# Redesigning a minibinder against a Devosia DUF3168 protein

An arginine projected from a beta strand in the middle of the binding site, with a helix and the C-terminal segment of a 93-residue minibinder gathered around it. It belonged to the target, a DUF3168 domain-containing protein from Devosia. All structures and binding outcomes here were computed, and none was measured.

Target sequence: MTEPSLALQMAIRARLVASPHVMELVEPPNIRDGGTRPEAFPSIILGSAQVETAGHYRTYRNVTVYLDLHIWGETLEATKNVGAAVSKALFGEPDVPGFDLTNGLSVERSIYMTDPSACGHGVVSLRALMGGAI

Starting binder: SEKRMRVRGKSYTLDELEELAEDYYEELEEASGDEDEQYKIVMNLAEVHTALHYAQDEVDDEDLERILEIEEEIEDKMKEYFPDAEITFNPPN

Folding the sequences together gives this model.
């Protein structure tokens, strides 16, 4: 059984690389999980995740997964353009193998800032209610 | 029942999160002149803000009012140090 946050990360990455709007802006190797601040811009970093139990019924459980995406761009404007493409690409219910996302994936909040080296930095906070057999 | 919120793998009550934010405010003052350190602390505040935001629809009216006040204070602090910060909330379902 795939860990829920890993399953969601894989589905999100698949959705982003399938989006022509995202692919116009971001090279596929620059969509990656974890690690330090990227050297290549623009980039999308699948950040830290949190999994909370939301319910358990016999051999079926619901979890809420919280996941941040970090967007880096050469300017604040470029970063926000990537963020818009990301939000569009994640609209609807992603296919997450082994899990049921009946309420879809929500983009809850976005923060955009210029970091001290004058790059754009965005944090897009996501929430998903995921159900699956255990 | 008391809602607990998670930041960086640790669990906090609302009182503990407010205290954590206050500690970061002090760290910002101590980091005067070090913009790189200030940015790191502001990003830590953003994580507290996110945790508070996620708790909004799981608490009673009194705690919601406190959460919104703490969020606003964090937003003001972030903009004090990084004036072009933009925070956008998506509407609830």
């Amino acid at each position: 059984m795939t860990e829920p946050s890993l399953a969601l990360q894989m589905a999100i990455r698949a959705r982003l690389v399938a989006s022509p709007h995202v692919m116009e802006l971001v090279e596929p190797p620059n969509i990656r999980d974890g690690g330090t601040r990227p050297e290549a811009f623009p980039s999308i970093i699948l950040g830290s995740a949190q999994v909370e139990t939301a319910g358990h019924y016999r051999t079926y459980r619901n979890v809420t997964v919280y996941l941040d995406l970090h967007i880096w761009g050469e300017t604040l404007e470029a970063t926000k353009n990537v963020g818009a493409a990301v939000s569009k690409a994640l609209f609807g219910e992603p296919d997450v193998p082994g899990f049921d996302l009946t309420n879809g994936l929500s983009v809850e909040r976005s923060i955009y800032m210029t970091d001290p080296s004058a790059c754009g930095h965005g944090v897009v906070s996501l929430r998903a209610l995921m159900g699956g057999a255990i | 029942s008391e809602k607990r919120m998670r930041v960086r793998g640790k669990s906090y009550t609302l009182d503990e999160l407010e205290e954590l934010a206050e500690d970061y405010y002090e760290e910002l003052e101590e980091a005067s002149g070090d913009e790189d350190e200030q940015y790191k602390i502001v990003m830590n505040l953003a994580e507290v803000h996110t945790a508070l935001h996620y708790a909004q629809d799981e608490v009673d009216d009194e705690d919601l009012e406190r959460i919104l006040e703490i969020e606003e204070e964090i937003e003001d602090k972030m903009k004090e140090y990084f004036p072009d910060a933009e925070i956008t909330f998506n509407p609830p379902n």

That arginine was the target's Arg109. The binder's second helix lay across the surrounding sheet, while its third strand paired with the backbone of target Ser110 and Tyr112. Each candidate was built from the current lead, initially this starting binder.

## 1. A85R and F89Y

Binder loop residues Ala85 and Phe89 rested on target Met113 and Arg109, respectively. The double variant showed far poorer predicted binding and could not be placed reliably. Arginine may have been too large and polar beside the methionine, though neither change was tested alone.

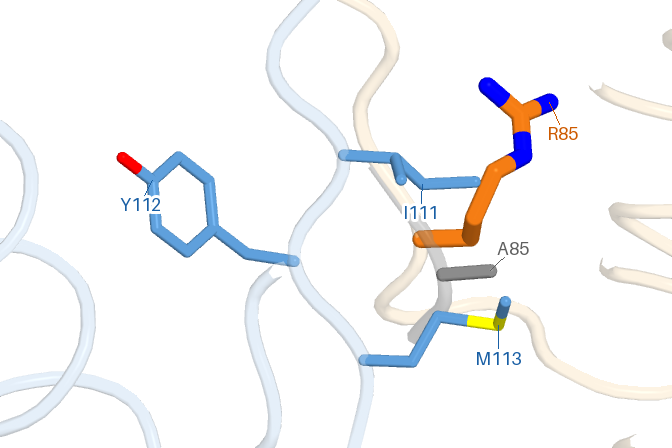
A85R near target Ile111, Tyr112 and Met113, with the old side chain gray, the new one orange and target residues blue. These views use one predicted model apiece and draw its polar contacts as dashes; only those that persist from model to model count as bonds in the text.

## 2. M43W, A46Y, H49Y and E86I

On the binder's second helix, Met43 touched target His121, while Ala46 and His49 hydrogen-bonded to target Arg109. Binder Glu86, on the third strand, formed a salt bridge with target Lys80. As far as predicted binding went, the set was detrimental.

The new Trp43 and Tyr46 both reached target Ile111, but binder Tyr49 made no steady contact and Ile86 gave up the salt bridge. Lost polar interactions may have outweighed the added packing.

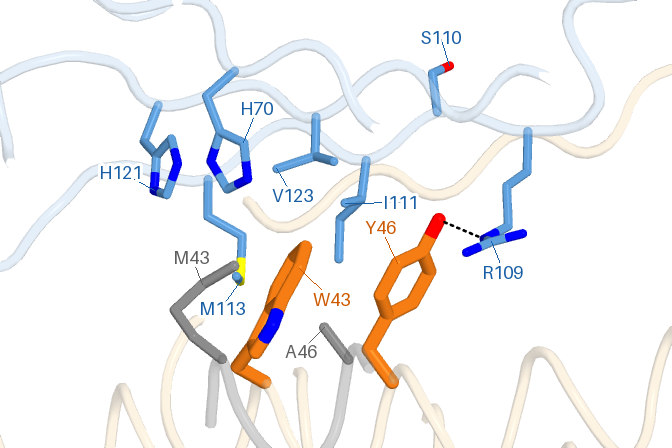
M43W and A46Y with target Arg109, Ile111, Met113, His121 and Val123.

## 3. Y54F, M78L, E86D and I87E

Binder Tyr54, on the second helix, hydrogen-bonded to the backbone of target Leu126. Binder Met78 and Ile87 touched target Ile111, and Glu86 paired with target Lys80. For this variant, predicted affinity fell relative to the current lead.

In the binder, Phe54 lost the hydrogen bond and Leu78 most of its packing, while Asp86 kept its salt bridge. The new Glu87 paired with target Arg109, which perhaps did not repay the lost hydrophobic contact.

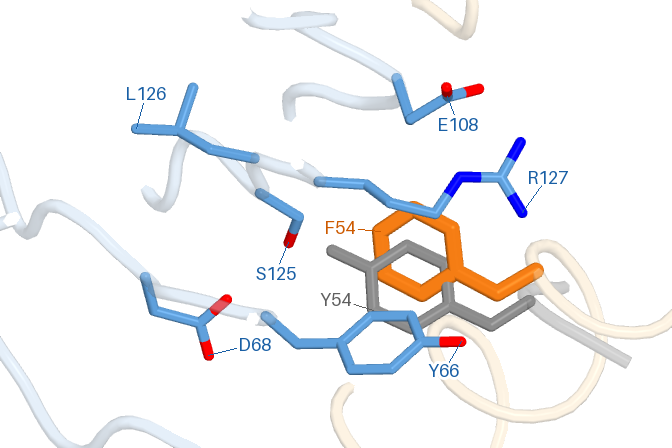
Y54F among target Tyr66, Glu108, Ser125, Leu126 and Arg127.

## 4. R6H and Y39V

Arg6, on the binder's first strand, touched target Gln50. Tyr39, on its second helix, lay against target Met113, Asp115, Pro116 and His121. With both changes introduced, the modelled complex was tighter, and this became the current lead.

Binder His6 and Gly9 hydrogen-bonded to target Glu52. The small Val39 only grazed the target, while binder Met43 moved onto target Ile111 and Val123. Removing the ring may have let the helix settle differently, but either change could have contributed.

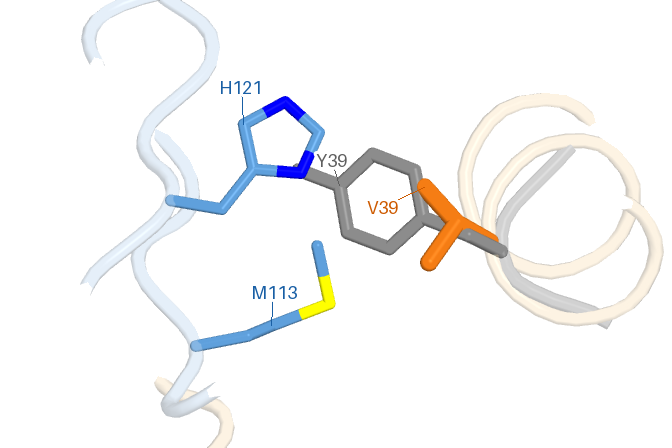
Y39V beside target Met113 and His121, with the old binder overlaid on the new pose.

## 5. V39Y, Y54E, D84S and T88S

Binder Val39 skimmed target Met113, Tyr54 engaged target Glu108, Asp84 touched target Leu76 and Thr114, and Thr88 paired with target Ser110. The variant showed much poorer predicted binding.

Binder Tyr39 recovered its old contacts, but Met43 left target Ile111. The new Glu54 lost the hydrogen bond to target Glu108, and Ser84 lost its packing. An acid near that target glutamate may have added repulsion.

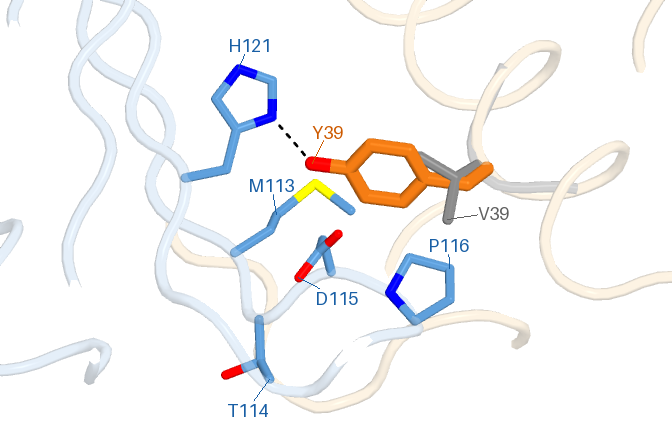
V39Y near target Met113, Asp115, Pro116 and His121, with the old binder overlaid on the new pose.

## 6. V39T, A46M, E47Q and F82I

Binder Val39 lightly touched target Met113 and His121, Ala46 and Glu47 brushed target Arg109, and Phe82 leaned on target Met113. For predicted binding, the combination was strongly detrimental. No dependable pose emerged. Methionine may have crowded the arginine, but there were no contacts to confirm it.

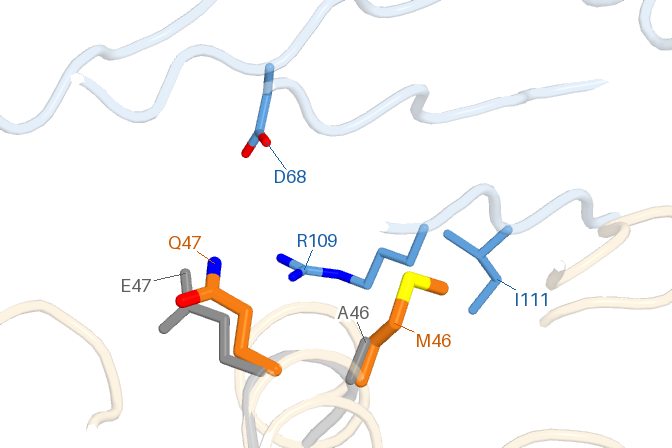
A46M and E47Q near target Asp68, Arg109 and Ile111, with the variant overlaid on the earlier pose.

## 7. F82Y

Phe82, in a binder loop, sat against target Met113. With tyrosine there, predicted affinity stayed about level, and the current lead was retained. The ring still met the methionine, suggesting that the hydroxyl was tolerated, although binder Tyr54 lost its packing against target Glu108.

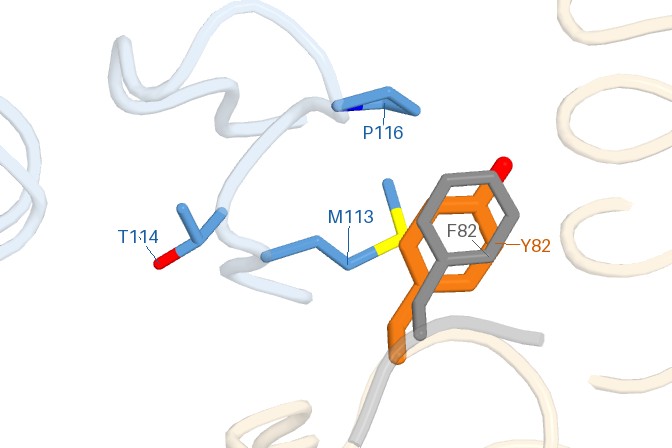
F82Y beside target Met113, Thr114 and Pro116.

## 8. T50I

Thr50, on the binder's second helix, touched target Glu108 and hydrogen-bonded to target Arg109. When T50I was introduced, the predicted complex was far weaker, with no reliable arrangement. Isoleucine keeps threonine's branching but adds bulk and lacks the hydroxyl, so this charged spot probably favored a small polar side chain.

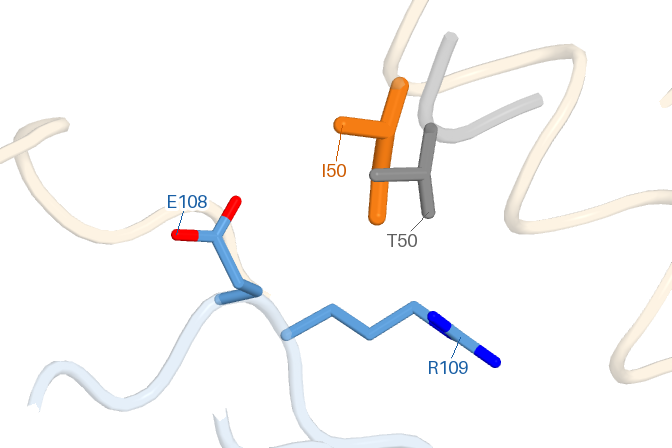
T50I next to target Glu108 and Arg109.

## 9. A46L, E86R, N90Q and N93V

Binder Ala46 grazed target Arg109, and Glu86 paired with target Lys80. In the binder's tail, Asn90 and Asn93 touched target Val107 and Phe91, respectively. This variant showed far poorer computed binding and no trustworthy pose. An arginine facing the lysine could have been repulsive, and leucine could have crowded the helix interface.

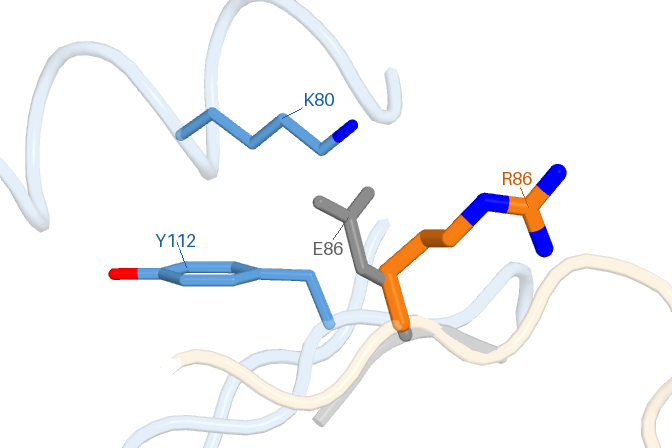
E86R with target Lys80 and Tyr112.

## 10. A46G and A85G

Both binder alanines made only glancing contact, Ala46 with target Arg109 and Ala85 with target Tyr112 and Met113. In terms of predicted binding, the pair was highly detrimental.

The glycines made similarly faint contacts, but binder Met43 left target Ile111 and Met113, and binder Tyr54 lost its hydrogen bond. Glycine's flexibility may have loosened the helix, the loop or both.

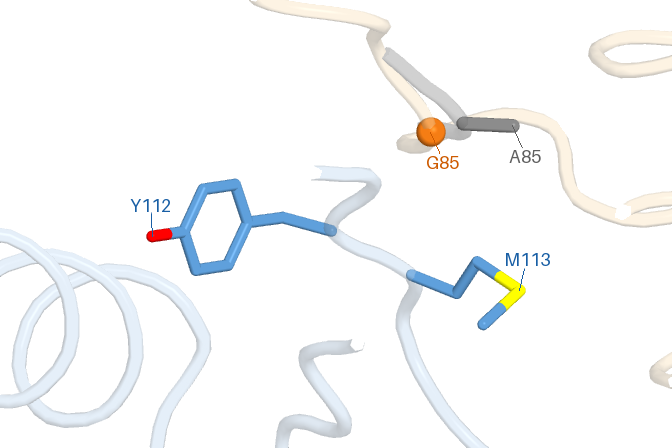
A85G beside target Tyr112 and Met113.

## 11. E47D and E86D

Binder Glu47 scarcely met target Arg109, while Glu86 formed its salt bridge with target Lys80. With both acids shortened, predicted affinity rose, and the candidate became the current lead.

Binder Asp47 now formed a salt bridge with target Arg109, and Asp86 kept its lysine partner. Binder Arg8 gained contacts with target Tyr66 and Asp68, though it also approached the like-charged target Arg109. The shorter acid on the helix plausibly placed its charge better.

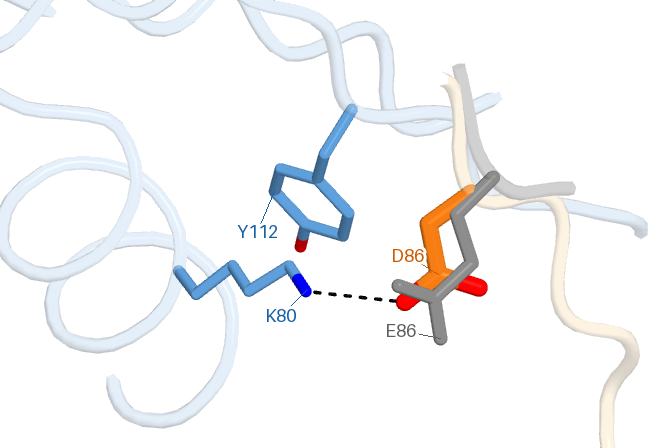
E86D with target Lys80 and Tyr112.

## 12. N90Y

Asn90, in the binder's tail, rested on target Val107. Once tyrosine was introduced, the modelled complex was weaker. The ring reached target Ser87, Val107, Arg109 and Ser110, so the contacts did not explain the decline.

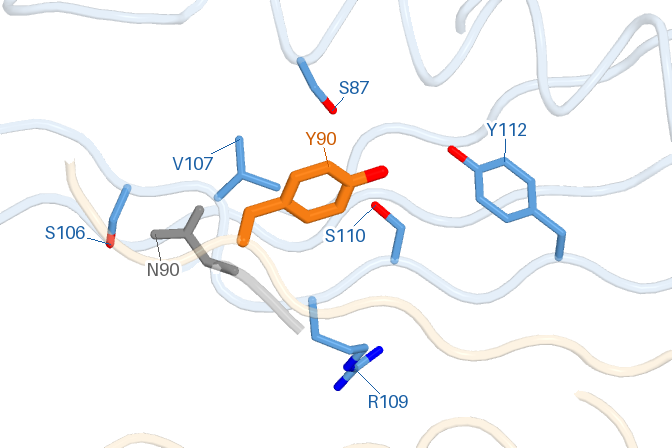
N90Y among target Ser87, Val107, Arg109 and Ser110.

## 13. T50W and F89H

Binder Thr50 and Phe89 both lay against target Arg109, with the threonine also hydrogen-bonding to it. The variant showed much poorer predicted binding.

The new Trp50 touched the arginine without that bond, and His89 hardly reached it. This fit the proposed preference for a small polar residue at binder position 50, although F89H may have shared the blame.

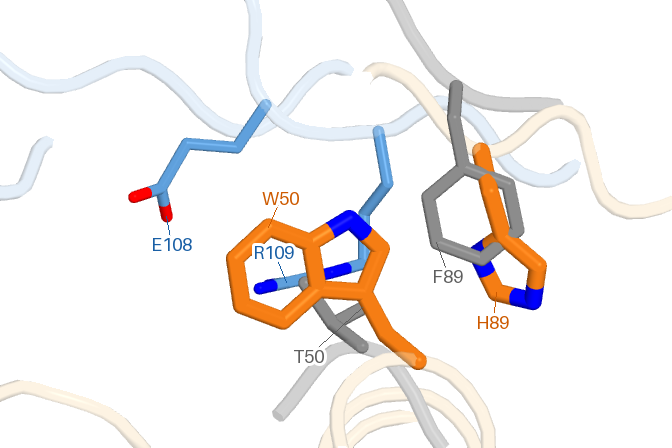
T50W and F89H around target Glu108 and Arg109.

## 14. A46D and M78W

Binder Ala46 sat against target Arg109, and Met78, on the third helix, against target Ile111. As far as modelled binding went, these changes were severely detrimental, leaving no convincing pose. Aspartate might have lacked room despite its complementary charge, or tryptophan might have been too bulky.

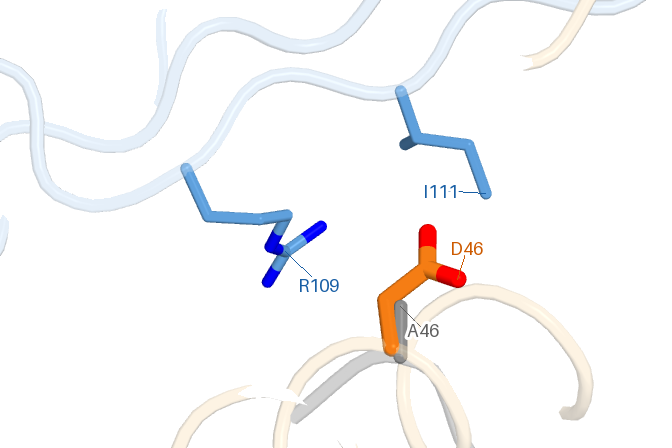
A46D near target Arg109 and Ile111, with the variant overlaid on the earlier pose.

## 15. R8L and Y54L

Binder loop residue Arg8 contacted target Gln50 and Tyr66 and formed a salt bridge with target Asp68. Binder Tyr54 hydrogen-bonded to the backbone of target Glu108. For the double leucine variant, predicted affinity fell steeply, and its placement was uncertain. Leucine's side chain can supply neither polar interaction, which was a likely cause.

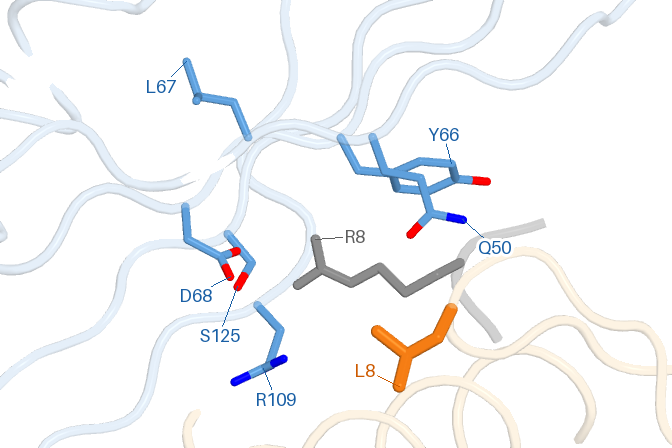
R8L near target Gln50, Tyr66, Asp68 and Arg109, with the variant overlaid on the earlier pose.

## 16. A85V

Ala85, just before the binder's third strand, only brushed target Tyr112 and Met113. When A85V was introduced, the predicted complex was tighter, making this the current lead.

Valine nestled against target Ile111 and Met113, although binder Met78 lost its contact with the isoleucine. A modest hydrophobic group apparently filled this space, consistent with the poor predictions for candidates carrying arginine or glycine here.

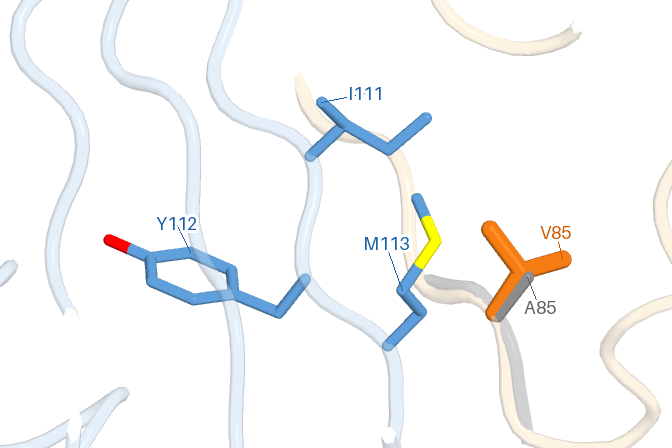
A85V beside target Ile111, Tyr112 and Met113.

## 17. D23E and D86E

Asp23, on the binder's first helix, had no lasting target contact, while binder Asp86 paired with target Lys80. The variant showed essentially unchanged predicted binding and was not kept.

Binder Glu86 made the same contacts as the aspartate. Either acid seemed to serve, which pointed to E47D as the likelier contributor in candidate 11.

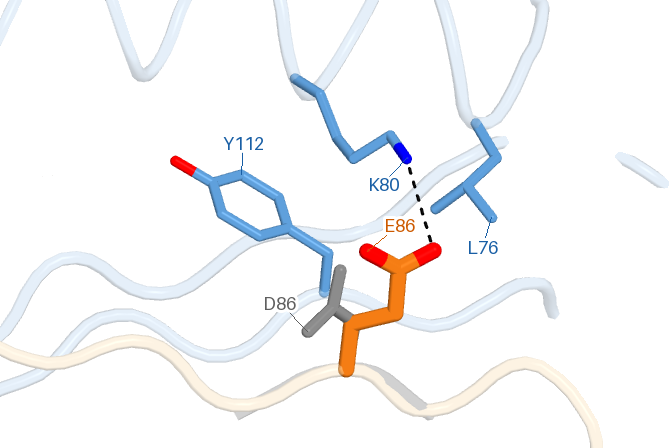
D86E with target Leu76, Lys80 and Tyr112.

## 18. E35T, M43V, D86E and T88V

On the binder's second helix, Glu35 touched target Pro116 near the like-charged Asp115, and Met43 covered target Ile111 and Val123. Binder Asp86 paired with target Lys80, and Thr88 with the backbone of target Ser110. For predicted binding, the set was beneficial, and all four changes were kept.

Binder Thr35 retained the proline contact without the charge, Val43 still met target Val123, and Glu86 kept the salt bridge. Binder Val88 added packing against target Tyr112, and Met78 returned to target Ile111. Reduced repulsion and a strand-favoring valine were plausible contributors, but neither was isolated.

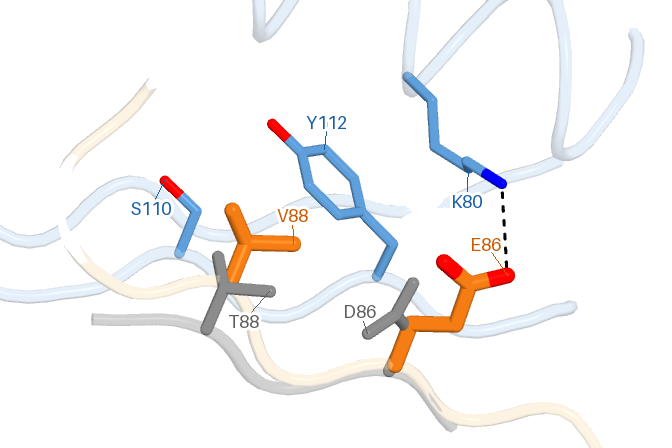
D86E and T88V alongside target Lys80, Ser110 and Tyr112.

## What the predictions favored

Candidate 18 was the best design overall, with far better predicted binding than the start. It carried R6H, E35T, Y39V, M43V, E47D, A85V and T88V, with position 86 back at glutamate.

Final binder: SEKRMHVRGKSYTLDELEELAEDYYEELEEASGDTDEQVKIVVNLADVHTALHYAQDEVDDEDLERILEIEEEIEDKMKEYFPDVEIVFNPPN

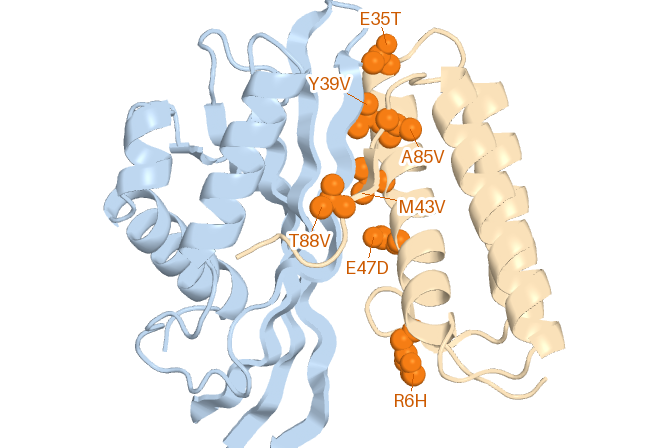
The final complex, with the target pale blue, the binder pale orange and side chains differing from the start shown as orange spheres.

Around target Arg109, the predictions favored compact binder residues: alanine at 46, aspartate at 47 and a hydrogen-bonding threonine at 50, with Ile87 and Phe89 packed alongside. The hydrophobic patch of target Ile111, Met113 and Val123 suited binder valines at 39, 43 and 85, methionine at 78, and phenylalanine or tyrosine at 82. The clearest evidence concerned binder Thr50 and Val85, where single changes were tested.

Along the target's strand edge, the models favored backbone pairing, either acid at binder position 86 for target Lys80, and valine at 88 against target Tyr112. The best design also kept polar links from binder Arg8 to target Asp68, binder Tyr54 to target Glu108, and binder Asp84 to target Thr114.

The predictions argued against larger hydrophobic residues at binder position 50 and tyrosine at 90. Every candidate that replaced binder Ala46 or Tyr54, or removed the acid at 86, also had poorer predicted binding, though always alongside other changes. Side chains matched to their neighbors in size and polarity were a better guide than the extent of contact alone.